Client: Which surface of the target does this binder cover?

Consultant: Mostly a stretch of beta strands and the loops beside them, on CB1 cannabinoid receptor-interacting protein 1 from unclassified Flavobacteriaceae. The sequence may be one domain of that protein. All structures and binding effects discussed here are predictions, not measurements.

Client: The target sequence is: MMKAKLHTVDGIDYLTFKVNEEVGITQLPVITKGTRQGTNAWNWNGSLDKPTLKPSIRTRYYNGKEMTEIHYWLNDGVCQCLSDCKDGNAGKNIELIEMT

The starting minibinder, of 83 residues, is: MKLRVQIFAVSADEDGDAILLSVVTDGDVEGMSPEEIRKLAKKLVEKYFPDEDLSGYELIVFFNPEDFDDEDDILASIPFKYQ

Backbone model:
Amino acid sequence: MMKAKLHTVDGIDYLTFKVNEEVGITQLPVITKGTRQGTNAWNWNGSLDKPTLKPSIRTRYYNGKEMTEIHYWLNDGVCQCLSDCKDGNAGKNIELIEMT
Amino acid sequence: MKLRVQIFAVSADEDGDAILLSVVTDGDVEGMSPEEIRKLAKKLVEKYFPDEDLSGYELIVFFNPEDFDDEDDILASIPFKYQ
Repeated sequence: MMKAKLHTVDGIDYLTFKVNEEVGITQLPVITKGTRQGTNAWNWNGSLDKPTLKPSIRTRYYNGKEMTEIHYWLNDGVCQCLSDCKDGNAGKNIELIEMT
Repeated sequence: MKLRVQIFAVSADEDGDAILLSVVTDGDVEGMSPEEIRKLAKKLVEKYFPDEDLSGYELIVFFNPEDFDDEDDILASIPFKYQ
């Protein structure tokens, strides 16, 4: 049911979620009530089952052959992929894979 | 043993940028100090993104099993600030 997990390391909260098998696991610092110390962090709606993050997320990753890129808004557990994606996901909506 | 080391260099300023690198390393990565891991992570990011200005980025390093495809197999993370 959960689409994300929250981990706290040294007072910084990290939201972990899985976009799909190609991109894999993403972990990002997020703002919560008890956060935190002068670090860059995404604004988060506080939901683990329908996570929303701001700003958008641009991920450059090595897919085993080449560097590529996905760019998306994470809204209510769905990656709304922007038109400038280089990995073939431009314009797609990708529902996060449930975390177990 | 072999472990997958995943490196995130993240910035949530105006554009929300993350760089994900995944490499397999031999041996006991749990024996590496945070400083050794930070140096390795910086080296790998510089290798794959040589023209990136990483000022303001934070590096987050995961240790996972080599065959990490399973969302339950996040073994550890070590955050540190990239300089």

Call the best design so far the parent, and compare each new design with it. The first replacement in the binder is Pro79Met, in strand 4, where proline rests against target Val9. What happens?

Consultant: Predicted binding is essentially unchanged. Methionine lies against target Ile12 instead, probably trading one hydrophobic contact for another. The starting design remains the parent.

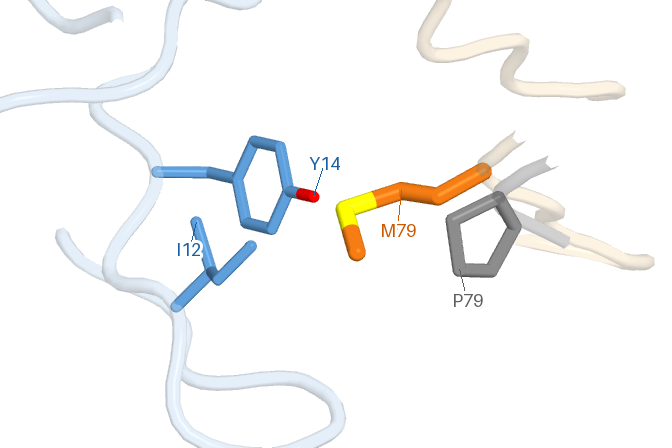
Pro79Met near target Ile12 and Tyr14, with the old binder laid onto the new pose, the old side chain gray, the new one orange and target residues blue. Each close-up shows one of several predicted models, with close polar atoms joined by dashes; the discussion ignores those that don't recur across predictions.

Client: What about Ala12Ile in strand 1? The alanine only grazes target Asn40.

Consultant: This is predicted to improve binding. Isoleucine nestles against target Asn40, Ala41, Trp42 and Pro55, so its branched hydrocarbon probably fills space that a methyl group leaves open. Elsewhere, binder Ile60 gains contact with target Pro29, and binder Asp72 with target His7 and Met99. This design becomes the parent.

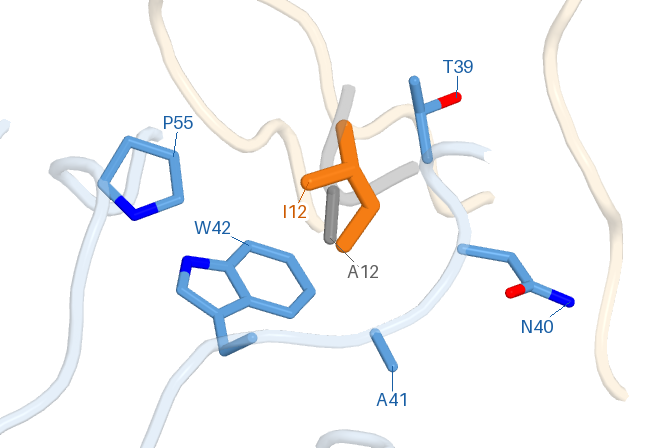
Ala12Ile among target Thr39, Asn40, Ala41, Trp42 and Pro55.

Client: And Ala18Gly with Ser77Val? In strand 2, Ala18 makes a backbone hydrogen bond with target Arg58. In strand 4, Ser77 touches and hydrogen-bonds to target Tyr14.

Consultant: The modelled interaction gets much stronger. Gly18 pairs with the backbone of target Ser56 as well as Arg58, perhaps because glycine lets the strands settle together. Val77 gives up the hydrogen bond but covers target Val9 and Tyr14, a patch suited to a nonpolar group. Binder Asp17 also gains a hydrogen bond to target His71, while binder Ile74 leaves that patch. Both replacements are carried forward, though their shares of the gain are unknown.

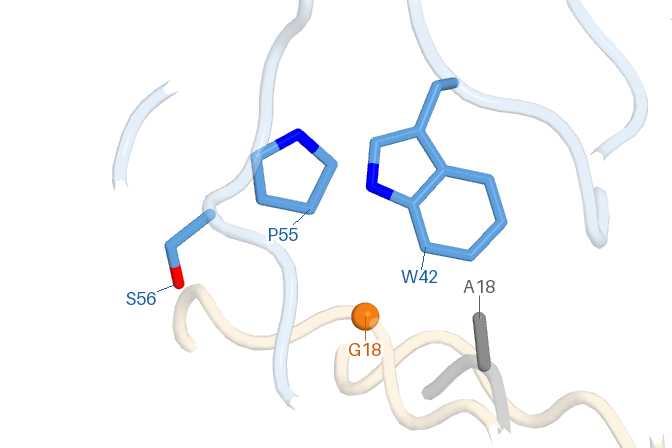
Ala18Gly near target Trp42, Pro55 and Ser56, with the old binder laid onto the new pose.

Client: Take Leu20Ala and Ser22Leu, both in strand 2. Leu20 touches target Trp42 and Thr59 and pairs with the backbone of Arg58 and Arg60. Ser22 pairs with target Arg60 and touches Tyr61.

Consultant: Together they are predicted to improve binding. Ala20 retains only the backbone bond to target Arg58, Leu22 keeps serine's partners, and binder Gln6 gains a hydrogen bond to target Gln27. Leucine may cover the target's Tyr61 ring well enough to outweigh the lost contacts, but neither replacement is seen alone. This is the new parent.

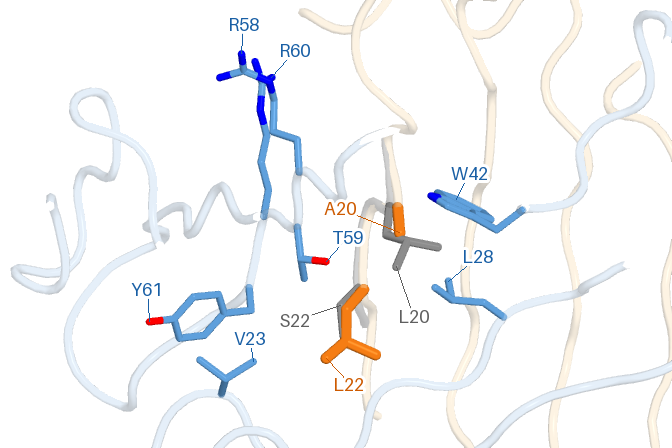
Leu20Ala and Ser22Leu with target residues including Trp42, Arg58, Thr59, Arg60 and Tyr61.

Client: How do Ser11His and Tyr48Arg fare? Ser11 in strand 1 hardly reaches target Asn40, and Tyr48 in the helix just brushes target Met67.

Consultant: The modelled interaction stays about as strong. Arg48 lies more fully against target Met67, apparently to little benefit, and His11 remains marginal. The parent stays.

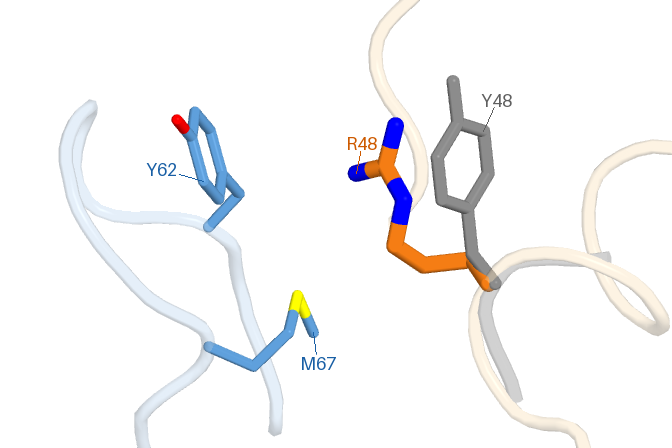
Tyr48Arg beside target Tyr62 and Met67.

Client: Suppose Ser11His, near target Asn40, comes with Phe68Tyr. That loop phenylalanine rests on target Ile25.

Consultant: Predicted binding holds level, so neither is kept. His11 still only skims target Asn40. Tyr68 hydrogen-bonds to target Thr16 and touches Ile25 and Met99, but binder Asp17 loses its hydrogen bonds to target Ser56 and His71. The gains and losses may cancel.

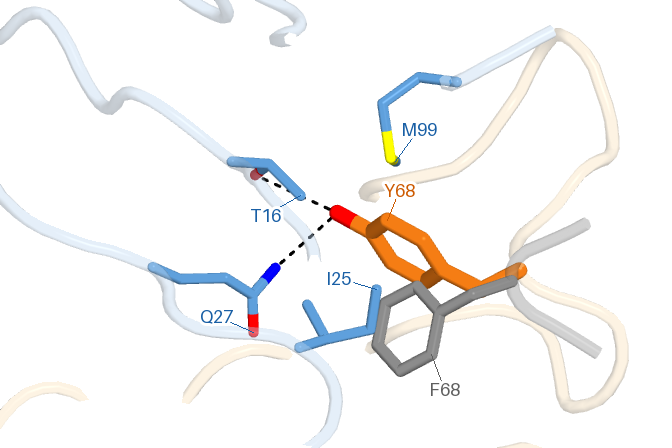
Phe68Tyr among target Thr16, Ile25, Gln27 and Met99.

Client: What of Asp17Glu with Asp73Pro? Asp17 in strand 2 forms a salt bridge with target Arg58 and hydrogen bonds with Ser56 and His71. The binder's loop residue Asp73 forms a salt bridge with target Lys5.

Consultant: There is no appreciable change in predicted binding, and the parent stands. Glu17 keeps its links to target Arg58 and His71 but loses Ser56. Pro73 has no lasting contact, which suggests that the bridge to target Lys5 is dispensable.

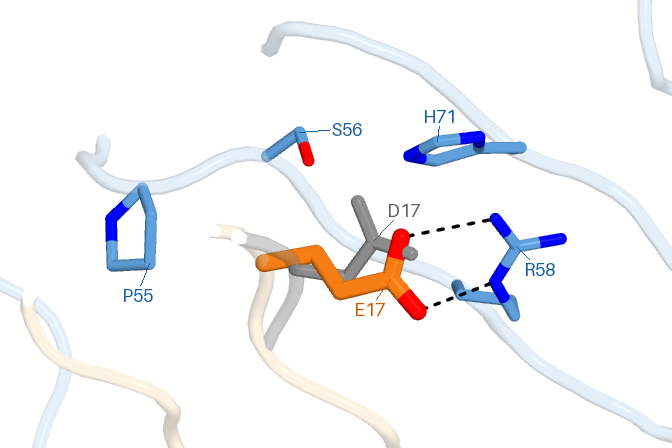
Asp17Glu near target Pro55, Ser56, Arg58 and His71.

Client: And Ser11His with Asp17Glu, changing the serine near target Asn40 and the aspartate held by target Ser56, Arg58 and His71?

Consultant: The modelled interaction is about as strong as the parent's, and neither is adopted. His11 now hydrogen-bonds to target Asn40, while Glu17 keeps only the salt bridge to target Arg58. Preserving that charge pair may be why the longer acid is tolerated.

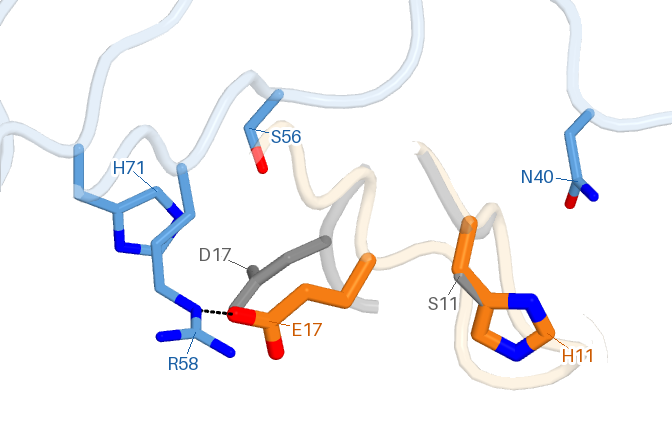
Asp17Glu and Ser11His with target Asn40, Ser56, Arg58 and His71.

Client: Consider Glu14Tyr with Phe62Tyr. Glu14, in a loop, has no stable partner on the target. Phe62 in strand 3 sits against target Tyr14 and Gln27.

Consultant: This design is predicted to impair binding severely and is dropped. Binder Tyr14 finds no steady partner either. Binder Tyr62 leaves the target's Tyr14 and hydrogen-bonds to the backbone of target Ile25. Binder Gln6 loses its bond to target Gln27, and binder Ile12 loses target Asn40. Accommodating the hydroxyl at 62 may disturb the interface, although the loop replacement could contribute.

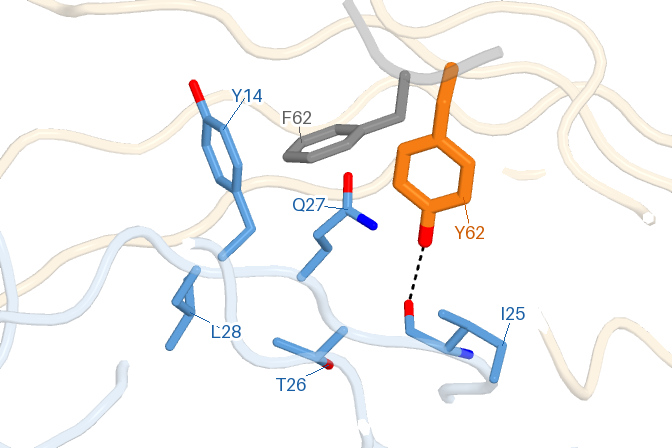
Phe62Tyr among target Tyr14, Ile25, Thr26, Gln27 and Leu28.

Client: What does Glu71Leu do? This loop glutamate only brushes target Lys5.

Consultant: It leaves predicted binding much the same. Leucine is just as peripheral, probably with little surface to bury. Binder Asp72 gains a salt bridge to target Lys5 without evident benefit, and the parent is retained.

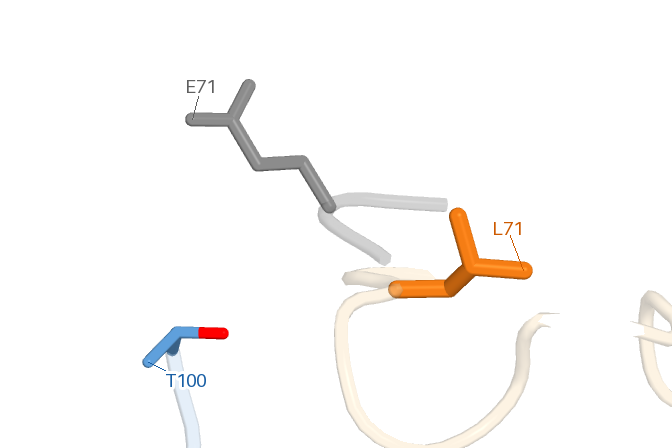
Glu71Leu with target Thr100.

Client: How about Val77Leu, where the strand 4 valine covers target Val9 and Tyr14?

Consultant: The modelled interaction gets much weaker, so valine stays. Leucine touches the same residues, so the contacts alone don't explain the loss. Shape is a plausible cause: valine is compact and favors strands, whereas the longer leucine may fit only by shifting its surroundings.

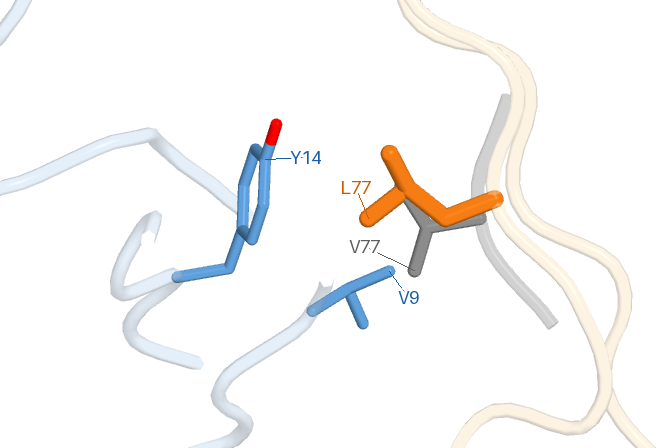
Val77Leu against target Val9 and Tyr14.

Client: And Val10Leu with Ile74Leu? Val10 in strand 1 touches target Trp42, and Ile74 in a loop touches target His7.

Consultant: The pair is predicted to impair binding greatly and is set aside. Both leucines keep those partners, and Leu10 adds target Pro29, but binder Leu22 loses target Tyr61. Extra bulk or altered branching may shift the fit, and either replacement could be responsible.

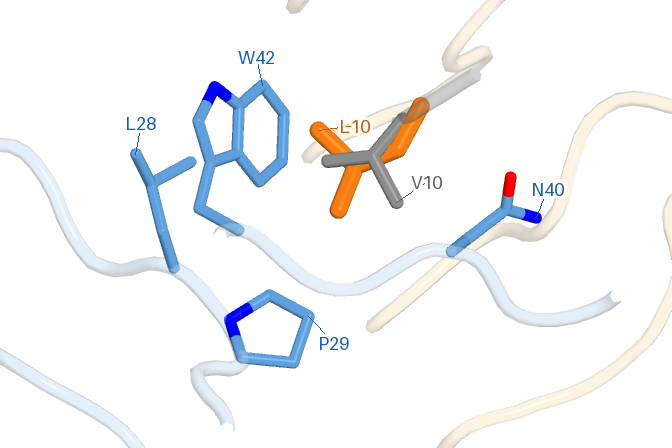
Val10Leu near target Leu28, Pro29, Asn40 and Trp42.

Client: What if Ser11His, at the fringe of target Asn40, joins Asp73Pro, which replaces the acid paired with target Lys5?

Consultant: Predicted binding hardly moves, and the parent stays. His11 makes only glancing contact, while Pro73 rests against target Lys5. That packing may compensate for the salt bridge, or the bridge may be worth little.

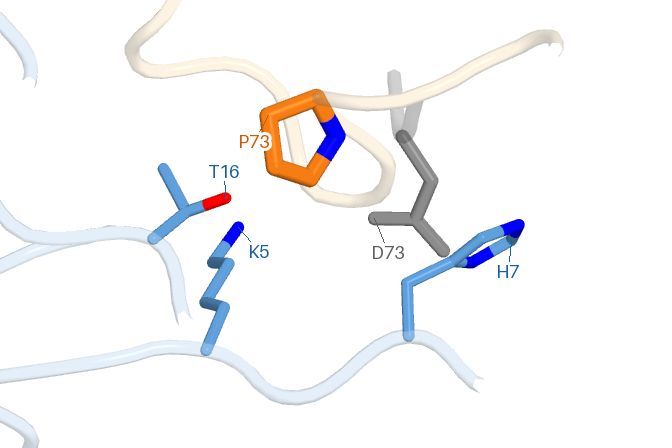
Asp73Pro near target Lys5, His7 and Thr16.

Client: Take Glu58Asp with Asp70Gly. Glu58 in strand 3 skims target Asn40, and the loop's Asp70 skims target Lys5 and Thr100.

Consultant: The modelled strength is similar, so neither is carried forward. Asp58 hydrogen-bonds to target Asn40, and the Gly70 backbone to target Lys5. Such bonds may do little more than replace bonds to water.

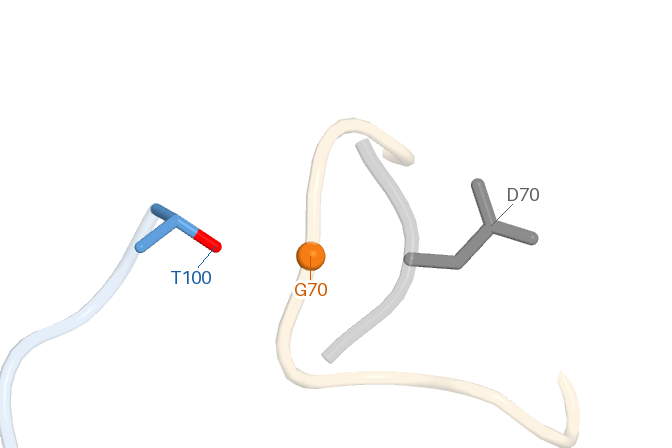
Asp70Gly beside target Thr100.

Client: What about Ile12Ala with Gly18Ser? Binder Ile12 contacts target Asn40, Ala41, Trp42 and Pro55, with a backbone hydrogen bond to Asn40. Gly18 pairs with target Ser56 and Arg58.

Consultant: Here the modelled interaction becomes far weaker, and the parent is kept. Ala12 scarcely reaches target Asn40. Ser18 touches target Trp42 but loses the Ser56 backbone bond, and binder Asp17 loses its hydrogen bonds to target Ser56 and His71. Undoing the earlier isoleucine gain probably accounts for some of the loss, and a side chain at 18 may also hinder strand pairing.

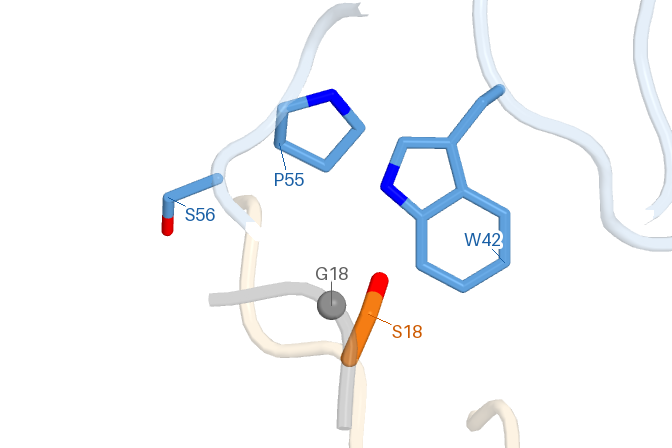
Gly18Ser near target Trp42, Pro55 and Ser56.

Client: How do the loop replacements Asp69Glu and Asp72Glu fare? Asp69 has a backbone hydrogen bond to target Thr100, and Asp72 has no consistent contact.

Consultant: They are predicted to be roughly neutral and are not kept. Glu69 merely brushes target Thr100, as Glu72 does target Lys5. Longer acids seem to find nothing useful here.

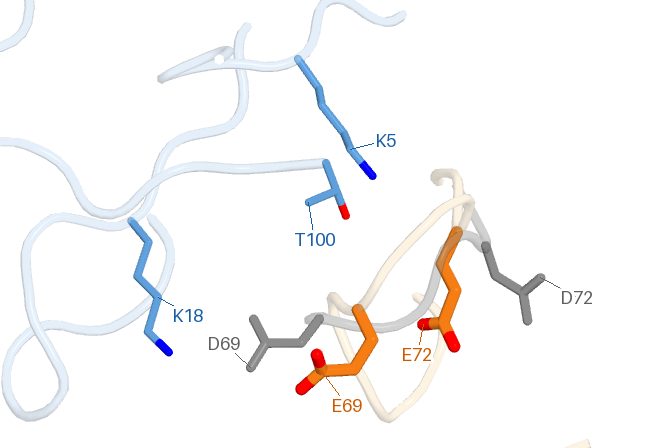
Asp69Glu and Asp72Glu with target Lys5, Lys18 and Thr100.

Client: And Gln6Phe with Phe62Tyr? Gln6 in strand 1 hydrogen-bonds to target Gln27 and the Ile25 backbone, while Phe62 lies on target Tyr14 and Gln27.

Consultant: That combination is predicted to impair binding sharply, so the parent stands. The Phe6 ring cannot make glutamine's hydrogen bonds and only grazes target Ile25. Tyr62 again loses target Tyr14, and binder Asn64 loses its bond to target Gln27. Both designs containing Tyr62 fare poorly, which casts suspicion on it, but neither isolates it.

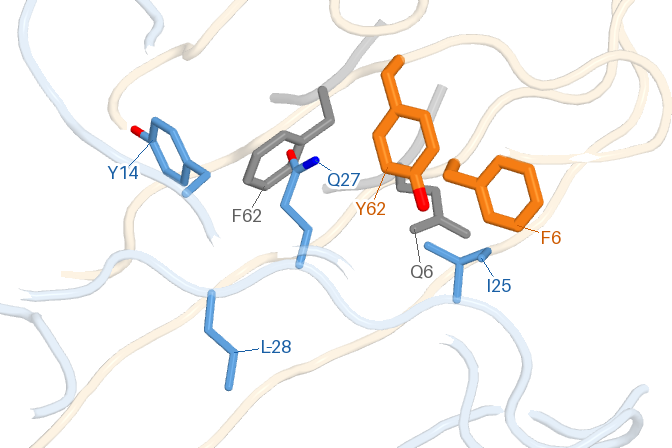
Phe62Tyr and Gln6Phe among target Tyr14, Ile25, Gln27 and Leu28.

Client: What does Tyr48Arg do alone, given the tyrosine's slight contact with target Met67?

Consultant: Predicted binding is about the same, and tyrosine stays. Arginine again lies against target Met67, suggesting that closer contact from this helix position adds little.

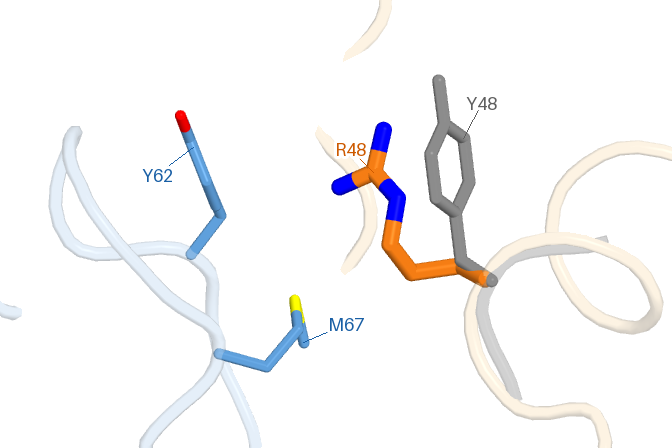
Tyr48Arg near target Tyr62 and Met67.

Client: And Asp73Pro alone, replacing the loop aspartate that pairs with target Lys5?

Consultant: The modelled interaction is effectively unchanged, so the parent remains. Proline rests against target Lys5 and His7. As in the other designs with Pro73, the salt bridge appears unnecessary.

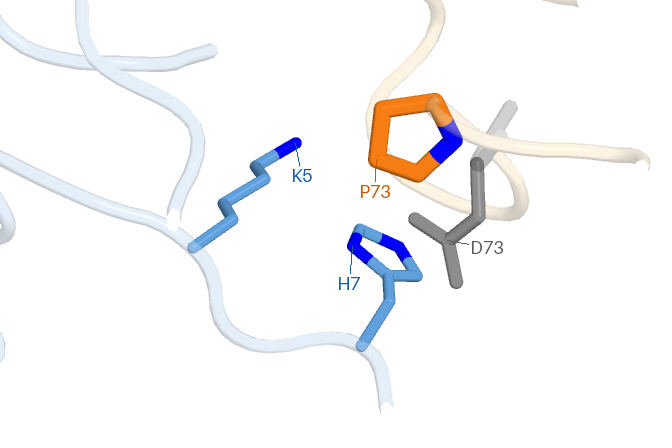
Asp73Pro beside target Lys5 and His7.

Client: Which design is best overall?

Consultant: The one carrying Ala12Ile, Ala18Gly, Leu20Ala, Ser22Leu and Ser77Val. It is predicted to bind far better than the start, and its interface is modelled with confidence.

Its sequence is: MKLRVQIFAVSIDEDGDGIALLVVTDGDVEGMSPEEIRKLAKKLVEKYFPDEDLSGYELIVFFNPEDFDDEDDILAVIPFKYQ

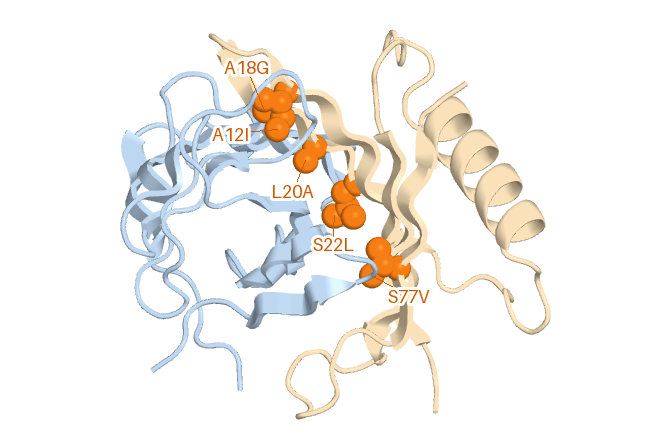
The whole final complex, with the target pale blue, the binder pale orange and the side chains that differ from the start as orange spheres.

Client: So what does this target want from a binder?

Consultant: The predictions favor a binder strand paired with the backbone of target Ser56, Arg58 and Arg60. That strand carries an acid at 17 for target Arg58, glycine at 18, alanine at 20 and leucine at 22 against target Tyr61, though these preferences all come from paired replacements. Binder Phe49 and Glu52 add packing and a salt bridge at target Arg60.

They also favor closely fitted nonpolar side chains: isoleucine at binder position 12 against target Trp42 and Pro55, valine at 10 beside that tryptophan, and valine at 77 on target Val9 and Tyr14. Around target Gln27, they support keeping the binder's hydrogen-bonding Gln6 and aromatic Phe62.

The clearest single replacement to avoid is Val77Leu. The predictions also disfavor Val10Leu with Ile74Leu, Ile12Ala with Gly18Ser, and Phe62Tyr with either Glu14Tyr or Gln6Phe. The replacements tried at binder positions 11, 48, 58, 68 to 73 and 79 make little difference to predicted binding, even when they add contacts.